The target is endoribonuclease YbeY from Termititenax.

Target sequence: MHYLNKLVKTPIDRAIVSDLLQKSGLSEISVTLCGKQTIRSLNQKFRRQNKATDVLSFDCGDIIICPAAAAANAKKYRNTLANELLYLLIHGICHLQGHDHGAPRETARMQKAEQRYLAYLRKKYKILIMGRI

Starting minibinder: MDLSLLILFAPVKEYLRRGEREGKLRFLPDGFDRLQPGSFRVVDGILHMRADIDGEIYRQEIEILPQ

The two are predicted to dock like this:
Amino acid sequence: MHYLNKLVKTPIDRAIVSDLLQKSGLSEISVTLCGKQTIRSLNQKFRRQNKATDVLSFDCGDIIICPAAAAANAKKYRNTLANELLYLLIHGICHLQGHDHGAPRETARMQKAEQRYLAYLRKKYKILIMGRI
Amino acid sequence: MDLSLLILFAPVKEYLRRGEREGKLRFLPDGFDRLQPGSFRVVDGILHMRADIDGEIYRQEIEILPQ
């Protein structure tokens, strides 16, 4: 069973979120959309970094996304905010599946895993996410 | 209280997994010790969460996604 917690108004399709989470094979994932102040507080508390970020993932199965913080990259990559948020969800899912991007080999595996989800969105939903890989 | 603790949904998932509904808070991770009986209720695929923190009422409505 997965959960979606929309603390802010967000252009995200719950059916697509559900589909991606089911495709991941993960269980009991929660996805939270929140404001900049909230994600900054989490980042300070659990990462000791007093700054906003667009996504945080916790090994307990929480994926926290800040749409307001994602807006700059959405513009930079010419994605809709909705599509940028779906990319951030994919990124969080891949992290929880044990992928990492510290070393070059691990970065390539992470990118390949993300590309499979992006291809799925393109094929099933005709959603094209630009410039993230 | 920092509302960010209400976002970390793992403690609530543990509570629901154990079949404890409405007011049975036998195991609480840090930050959930102030939840009252009836703080969690599932209605029509929505998880309603209510927290009373130092006299302030915080409410969340979390969508339970289909399997």
């Amino acid at each position: 069973m997965h959960y979606l917690n929309k603390l802010v108004k967000t252009p995200i399709d719950r059916a697509i979120v559900s589909d991606l989470l089911q495709k991941s094979g993960l269980s009991e994932i929660s996805v939270t959309l929140c404001g900049k102040q909230t994600i900054r507080s989490l980042n300070q508390k659990f990462r000791r970094q007093n700054k906003a970020t667009d996504v945080l993932s916790f090994d307990c199965g929480d994926i926290i996304i800040c749409p307001a913080a994602a807006a700059a990259n959405a513009k930079k990559y010419r994605n809709t905010l909705a599509n940028e948020l779906l990319y951030l969800l994919i990124h969080g899912i891949c992290h929880l599946q044990g992928h990492d991007h510290g070393a070059p080999r691990e970065t390539a595996r992470m990118q390949k895993a993300e590309q499979r989800y992006l291809a799925y969105l393109r094929k099933k939903y005709k959603i094209l996410i630009m410039g993230r890989i | 209280m920092d509302l960010s603790l209400l976002i970390l949904f793992a403690p609530v998932k543990e509570y629901l997994r154990r079949g404890e509904r409405e007011g049975k808070l036998r195991f609480l991770p840090d930050g959930f010790d102030r939840l009252q009986p009836g703080s969690f209720r599932v209605v029509d695929g929505i998880l309603h969460m209510r927290a009373d923190i130092d006299g302030e009422i915080y409410r969340q409505e979390i969508e339970i996604l289909p399997q």

None of these binders has been made or assayed; all structures and effects on binding are computed predictions.

The first variant is L8F+K13I, and the starting design is its reference. In the binder's first helix, Leu8 rests against target Leu42, Phe46, Phe58 and Asp62, while binder Lys13 touches target Tyr3, hydrogen-bonds to the Glu28 backbone and forms a salt bridge with Asp62. The pair is predicted to weaken binding. No reliable bound structure emerges, but isoleucine cannot supply either polar interaction of the lysine, which may contribute.

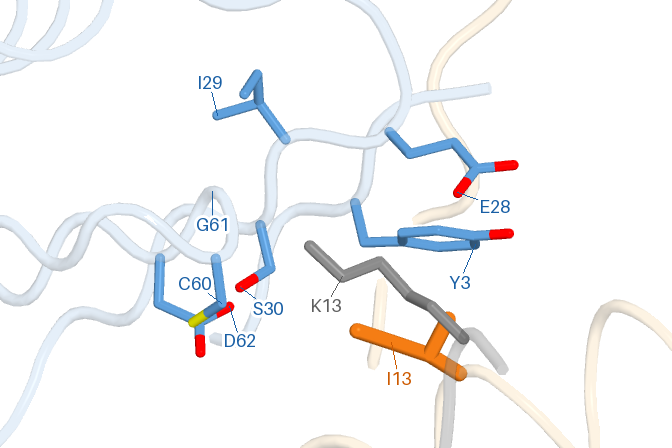
K13I beside target Tyr3, Glu28 and Asp62, with the old side chain gray, the new one orange and target residues blue. Throughout, dashed lines are the polar contacts of just the one model drawn; a bond that most other predictions lack is treated as absent in the text.

L8F+R17I again enlarges binder Leu8, next to the target's phenylalanines, and replaces binder Arg17, the salt-bridge partner of target Glu28. Weaker binding is predicted, with the binder's placement uncertain. Crowding by the ring and loss of the charge pair are both plausible causes.

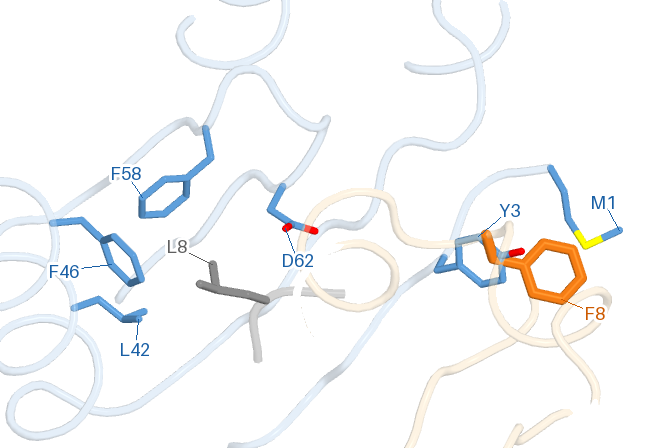
L8F, overlaid on the reference pose, near target Leu42, Phe46 and Phe58.

In F9R+E61Y, the binder gives up Phe9, whose backbone hydrogen-bonds to target Asp62, and Glu61, which grazes target Asn5 from the fourth strand. This variant is predicted to weaken binding. Its contacts cannot be assigned, and the old ones do not explain the loss.

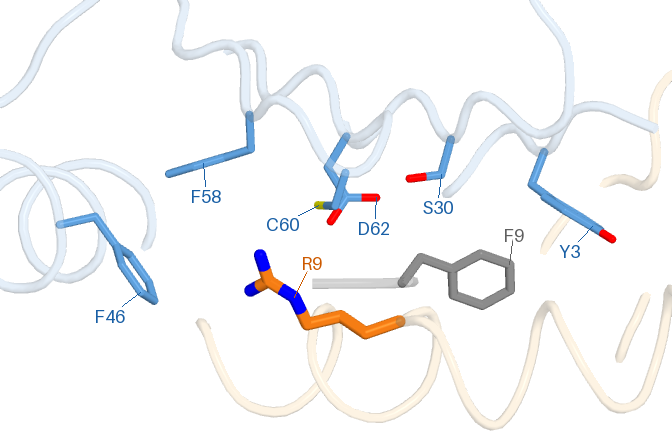
F9R among target Tyr3, Ser30, Phe58 and Asp62.

E20V+E63D changes binder Glu20, a loop residue without lasting target contact, and shortens Glu63 in the fourth strand. The latter pairs backbone to backbone with target Leu4 and forms salt bridges with target Lys6 and Arg14. Binding is predicted to weaken. Without a dependable model of the complex, neither mutation can be singled out.

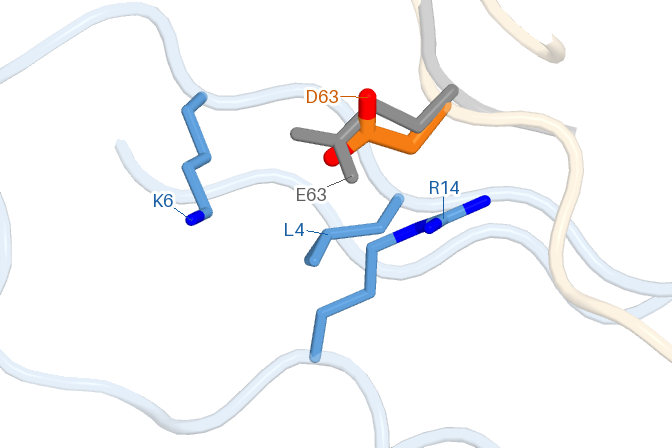
E63D with target Leu4, Lys6 and Arg14.

I7R+L65F alters two hydrophobic binder residues. Ile7, in the first helix, meets target Leu7, Thr32, Thr38, Leu42 and Ile64. Leu65, in the binder's fourth strand, pairs with the backbone of target His2 and lies against Tyr3, Leu4, Arg14 and Ser18. The combination is predicted to weaken binding and yields no trustworthy pose. A charge in a largely nonpolar patch could be costly, as could a rigid ring in leucine's place.

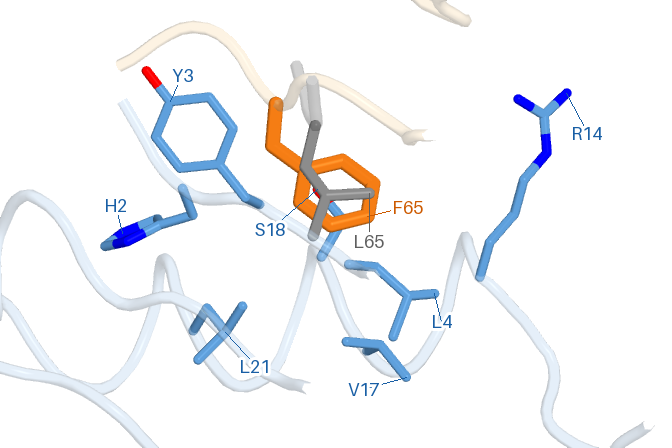
L65F near target His2, Leu4, Arg14 and Ser18.

D2I+K13P replaces binder Asp2, which brushes target Ser41 and Lys45, and binder Lys13, the partner of target Asp62. The prediction is weaker binding, with no settled arrangement of the two chains. Proline removes the charge and lacks the amide hydrogen a helix needs, so it may disturb both contact and fold.

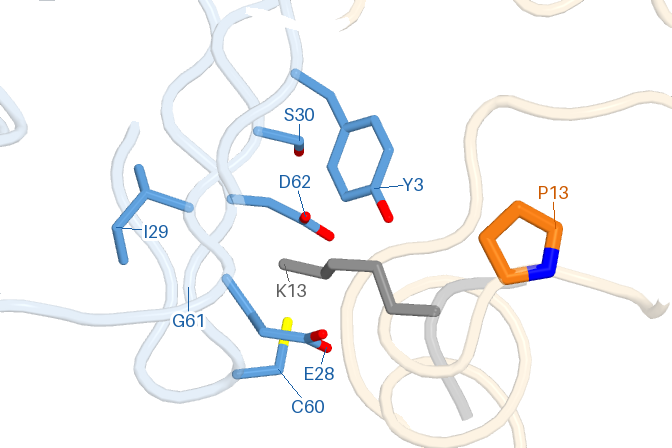
K13P facing target Tyr3, Glu28 and Asp62.

Q60I+E61Q changes neighbors on the binder's fourth strand: Gln60 hydrogen-bonds to target Asn5 and touches target Leu7, whereas Glu61 only skims that asparagine. Together they are predicted to weaken binding. The new contacts are uncertain, but isoleucine's side chain cannot keep the hydrogen bond, a possible reason.

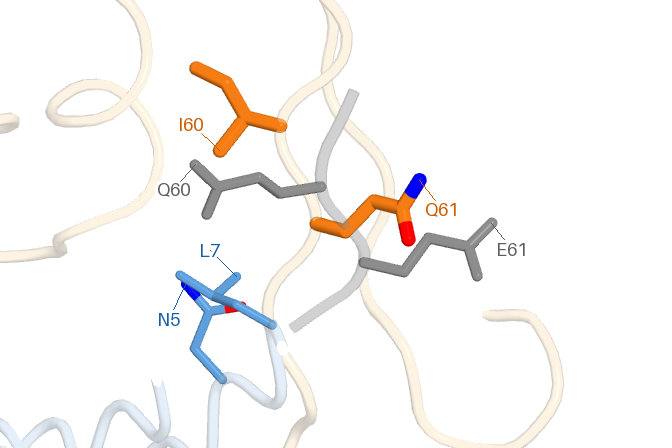
Q60I+E61Q opposite target Asn5 and Leu7.

R17Y+I62S exchanges the binder arginine paired with target Glu28, along with binder Ile62, which lies over target Tyr3 and Asn5. Binding is expected to weaken, and the binder cannot be placed with confidence. Serine would cover less of the target strand, and tyrosine offers the glutamate no countercharge.

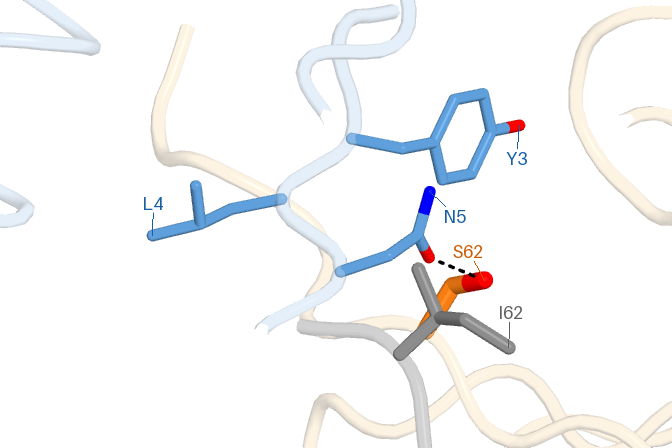
I62S beside target Tyr3, Leu4 and Asn5.

R17F+E61L puts nonpolar side chains where the binder reaches target Glu28 and grazes target Asn5. These mutations are predicted to weaken binding. No clear pose results, though loss of the Arg17 salt bridge is again a reasonable suspect.

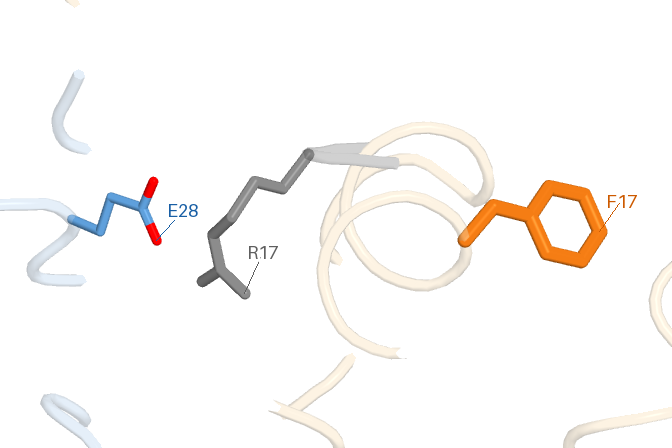
R17F, superimposed on the reference pose, with target Glu28.

L8A+R17Q trims the binder leucine lying against target Leu42, Phe46 and Phe58, and neutralizes the partner of target Glu28. Predicted binding weakens, and the complex is poorly defined. Alanine may cover too little nonpolar surface, or glutamine's polarity may be no substitute for a charge.

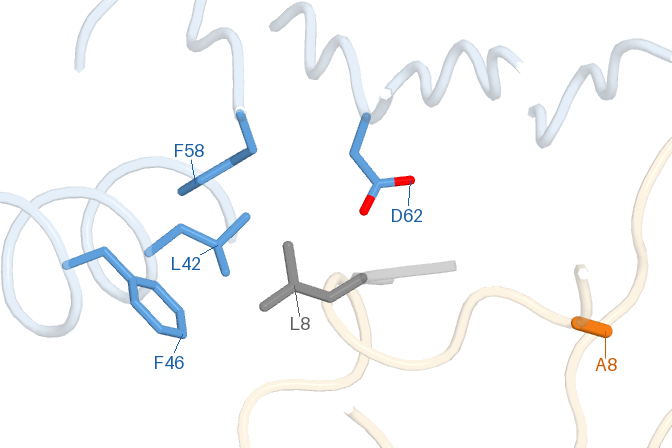
L8A, overlaid on the reference pose, near target Leu42, Phe46 and Phe58.

R26W+Q36S changes Arg26 and Gln36 in the binder's first and second strands, neither in steady contact with the target. The pair is predicted to strengthen binding greatly and becomes the reference. The new residues make no lasting contact either, but the binder shifts. Its Asp2 and Leu6 now touch target Leu7, its Lys13 hydrogen-bonds to target Ser30 instead of the Glu28 backbone, and its Leu8 leaves target Phe58 and Asp62. The effect is presumably indirect, perhaps through the binder's fold, and cannot be credited to either mutation alone.

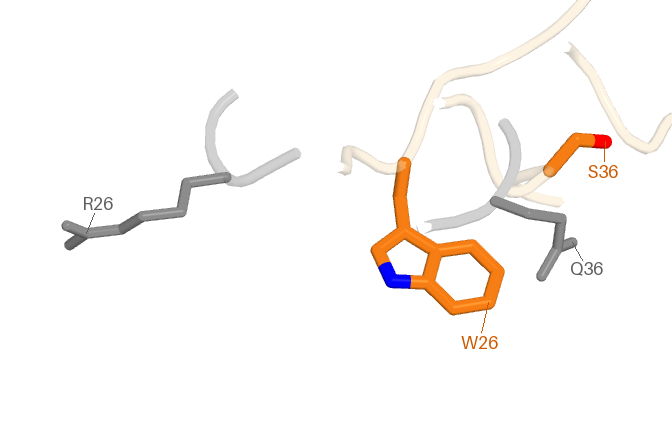
R26W+Q36S, with the earlier binder overlaid on the new pose and no target residue near enough to draw.

On this background, D2I+L65F replaces binder Asp2, now against target Leu7, and binder Leu65, still paired with target His2. It is predicted to weaken binding sharply. Ile2 only grazes target Leu7 and Thr38. Phe65 keeps the backbone pairing and reaches target Val17 and Leu21, but loses Tyr3. Binder Leu6 also leaves target Leu7, and binder Pro66 loses its backbone hydrogen bond to target Gln22. The ring may fit poorly despite its reach, although the helix mutation could share the blame.

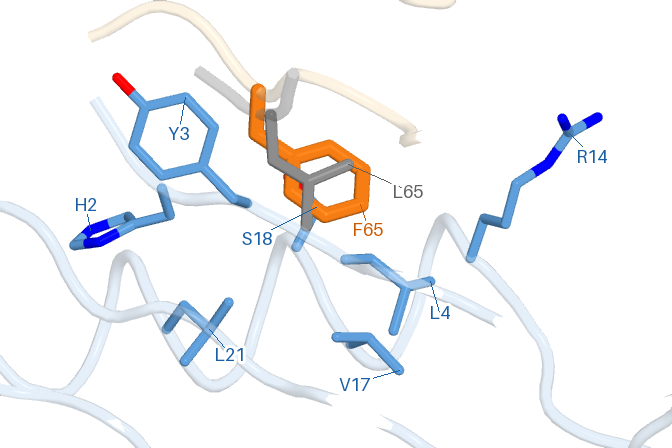
L65F among target His2, Tyr3, Val17 and Leu21.

L6V+K13R shortens binder Leu6, which contacts target Leu7 and Thr32, and enlarges binder Lys13, which engages target Tyr3, Ser30 and Asp62. Weaker binding is predicted. Val6 scarcely reaches the target. Arg13 retains the salt bridge and bonds to the target's Glu28 backbone, but gives up Tyr3 and Ser30. Preserving hydrophobicity and charge seems insufficient when length and shape change.

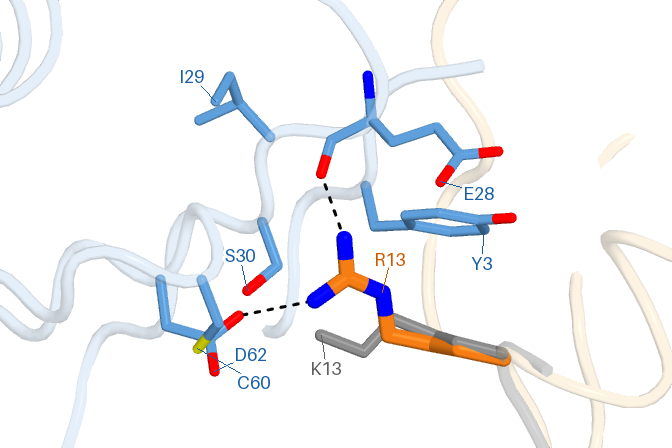
K13R with target Tyr3, Glu28, Ser30 and Asp62.

P11K+E63D replaces Pro11, a residue of the binder's first helix with no steady target contact, and shortens the glutamate bridging target Lys6 and Arg14. This variant is predicted to strengthen binding and is carried forward as the reference. Lys11 finds no lasting partner. Asp63 keeps the backbone pairing with target Leu4 and the Arg14 salt bridge, lying against that arginine but losing Lys6. Binder Gln67 gains a hydrogen bond to the target's Ser27 backbone, while binder Pro66 loses its bond to target Gln22. Removing proline may steady the helix. Since E63D also appeared in a losing pair, its own contribution remains unresolved.

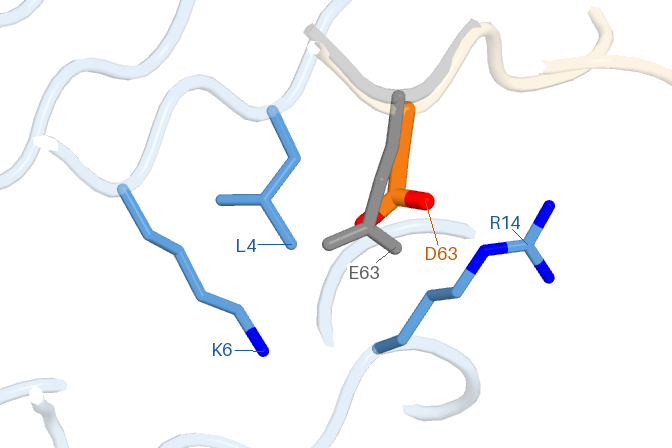
E63D beside target Leu4, Lys6 and Arg14.

D2E+L65H lengthens binder Asp2, which touches target Leu7 and Thr38, and replaces the binder leucine seated among target His2, Leu4, Arg14 and Ser18. Binding is predicted to weaken greatly, and no credible pose remains. Like the phenylalanine variants, this suggests that rings suit position 65 poorly, though that position never changes alone.

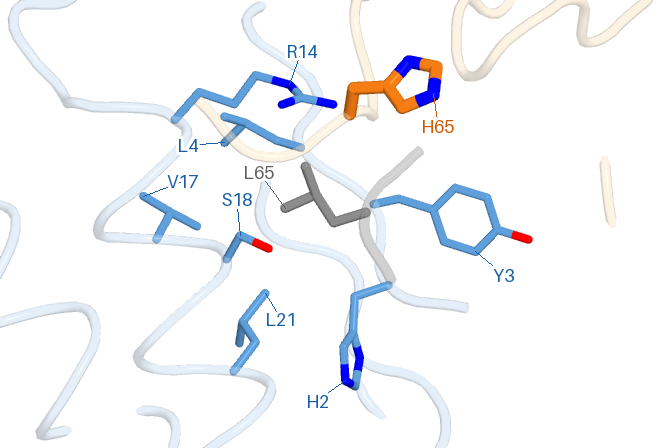
L65H, superimposed on the reference pose, near target His2, Leu4, Arg14 and Ser18.

L3V+L16H alters two leucines of the binder's first helix: Leu3 touches target Ser41 and Leu42, and Leu16 touches target Tyr3. Predicted binding is essentially unchanged, so the reference stays. Val3 contacts target Thr38 instead, while His16 keeps target Tyr3, adds a hydrogen bond to it and reaches Met1. Elsewhere, binder Arg17 and Leu65 gain packing against target Glu28 and Tyr3 respectively, and the bond to target Ser27 disappears. Gains and losses may cancel.

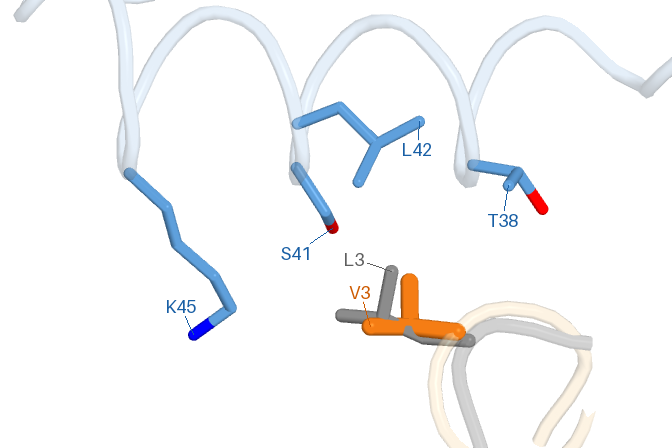
L3V near target Thr38, Ser41 and Leu42.

R17P+R21M replaces binder Arg17, still paired with target Glu28, and Arg21, which brushes target Met1 from a binder loop. The variant is predicted to weaken binding. Neither new residue holds a target contact, and the bond to target Ser27 is lost, although binder Leu65 gains target Tyr3. The missing salt bridge is a likely cause, possibly compounded by proline in the helix.

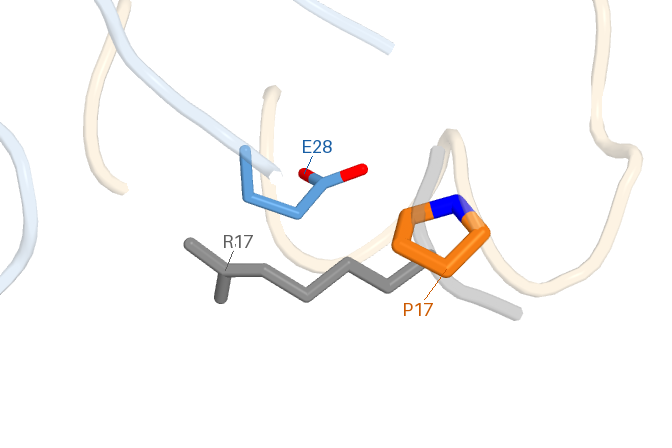
R17P opposite target Glu28.

The best design overall carries P11K+R26W+Q36S+E63D and is predicted to bind far more strongly than the start, with a confidently modelled interface.

Final sequence: MDLSLLILFAKVKEYLRRGEREGKLWFLPDGFDRLSPGSFRVVDGILHMRADIDGEIYRQEIDILPQ

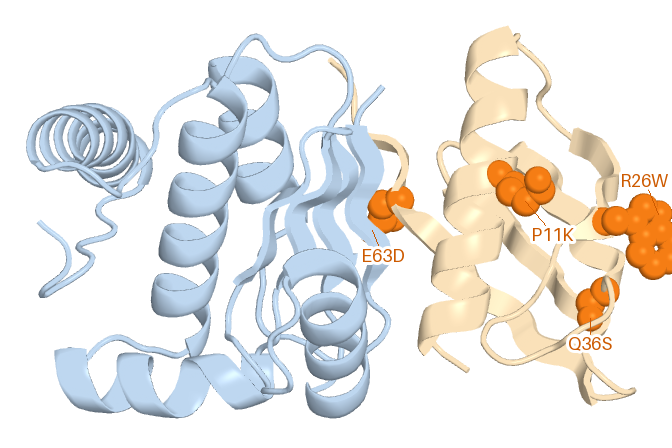
The final complex, with the target pale blue, the binder pale orange and side chains that differ from the start as orange spheres.

The predictions favor a binder that presents both a strand and a helix to this target. The strand pairs with target Leu4 and His2 through the backbone of binder positions 63 and 65. Its favored side chains are a hydrogen-bonding glutamine at 60 for target Asn5, an acid at 63 for target Arg14, and aliphatic residues at 62, 64 and 65. On the helix, the preference is for Asp2 and Leu6 against target Leu7, Phe9 against target Tyr3, Lys13 for target Ser30 and Asp62, and Arg17 for target Glu28. Binder positions 3 and 16 appear more tolerant, and binder Asp30 adds a salt bridge to target Lys45 from a loop.

The predictions disfavor rings at 65, loss of positive charge at 13 or 17, and proline in the first helix, although each inference rests on paired mutations. They also favor looking beyond the contact surface, since the largest computed gain comes from R26W+Q36S, where neither residue steadily touches the target.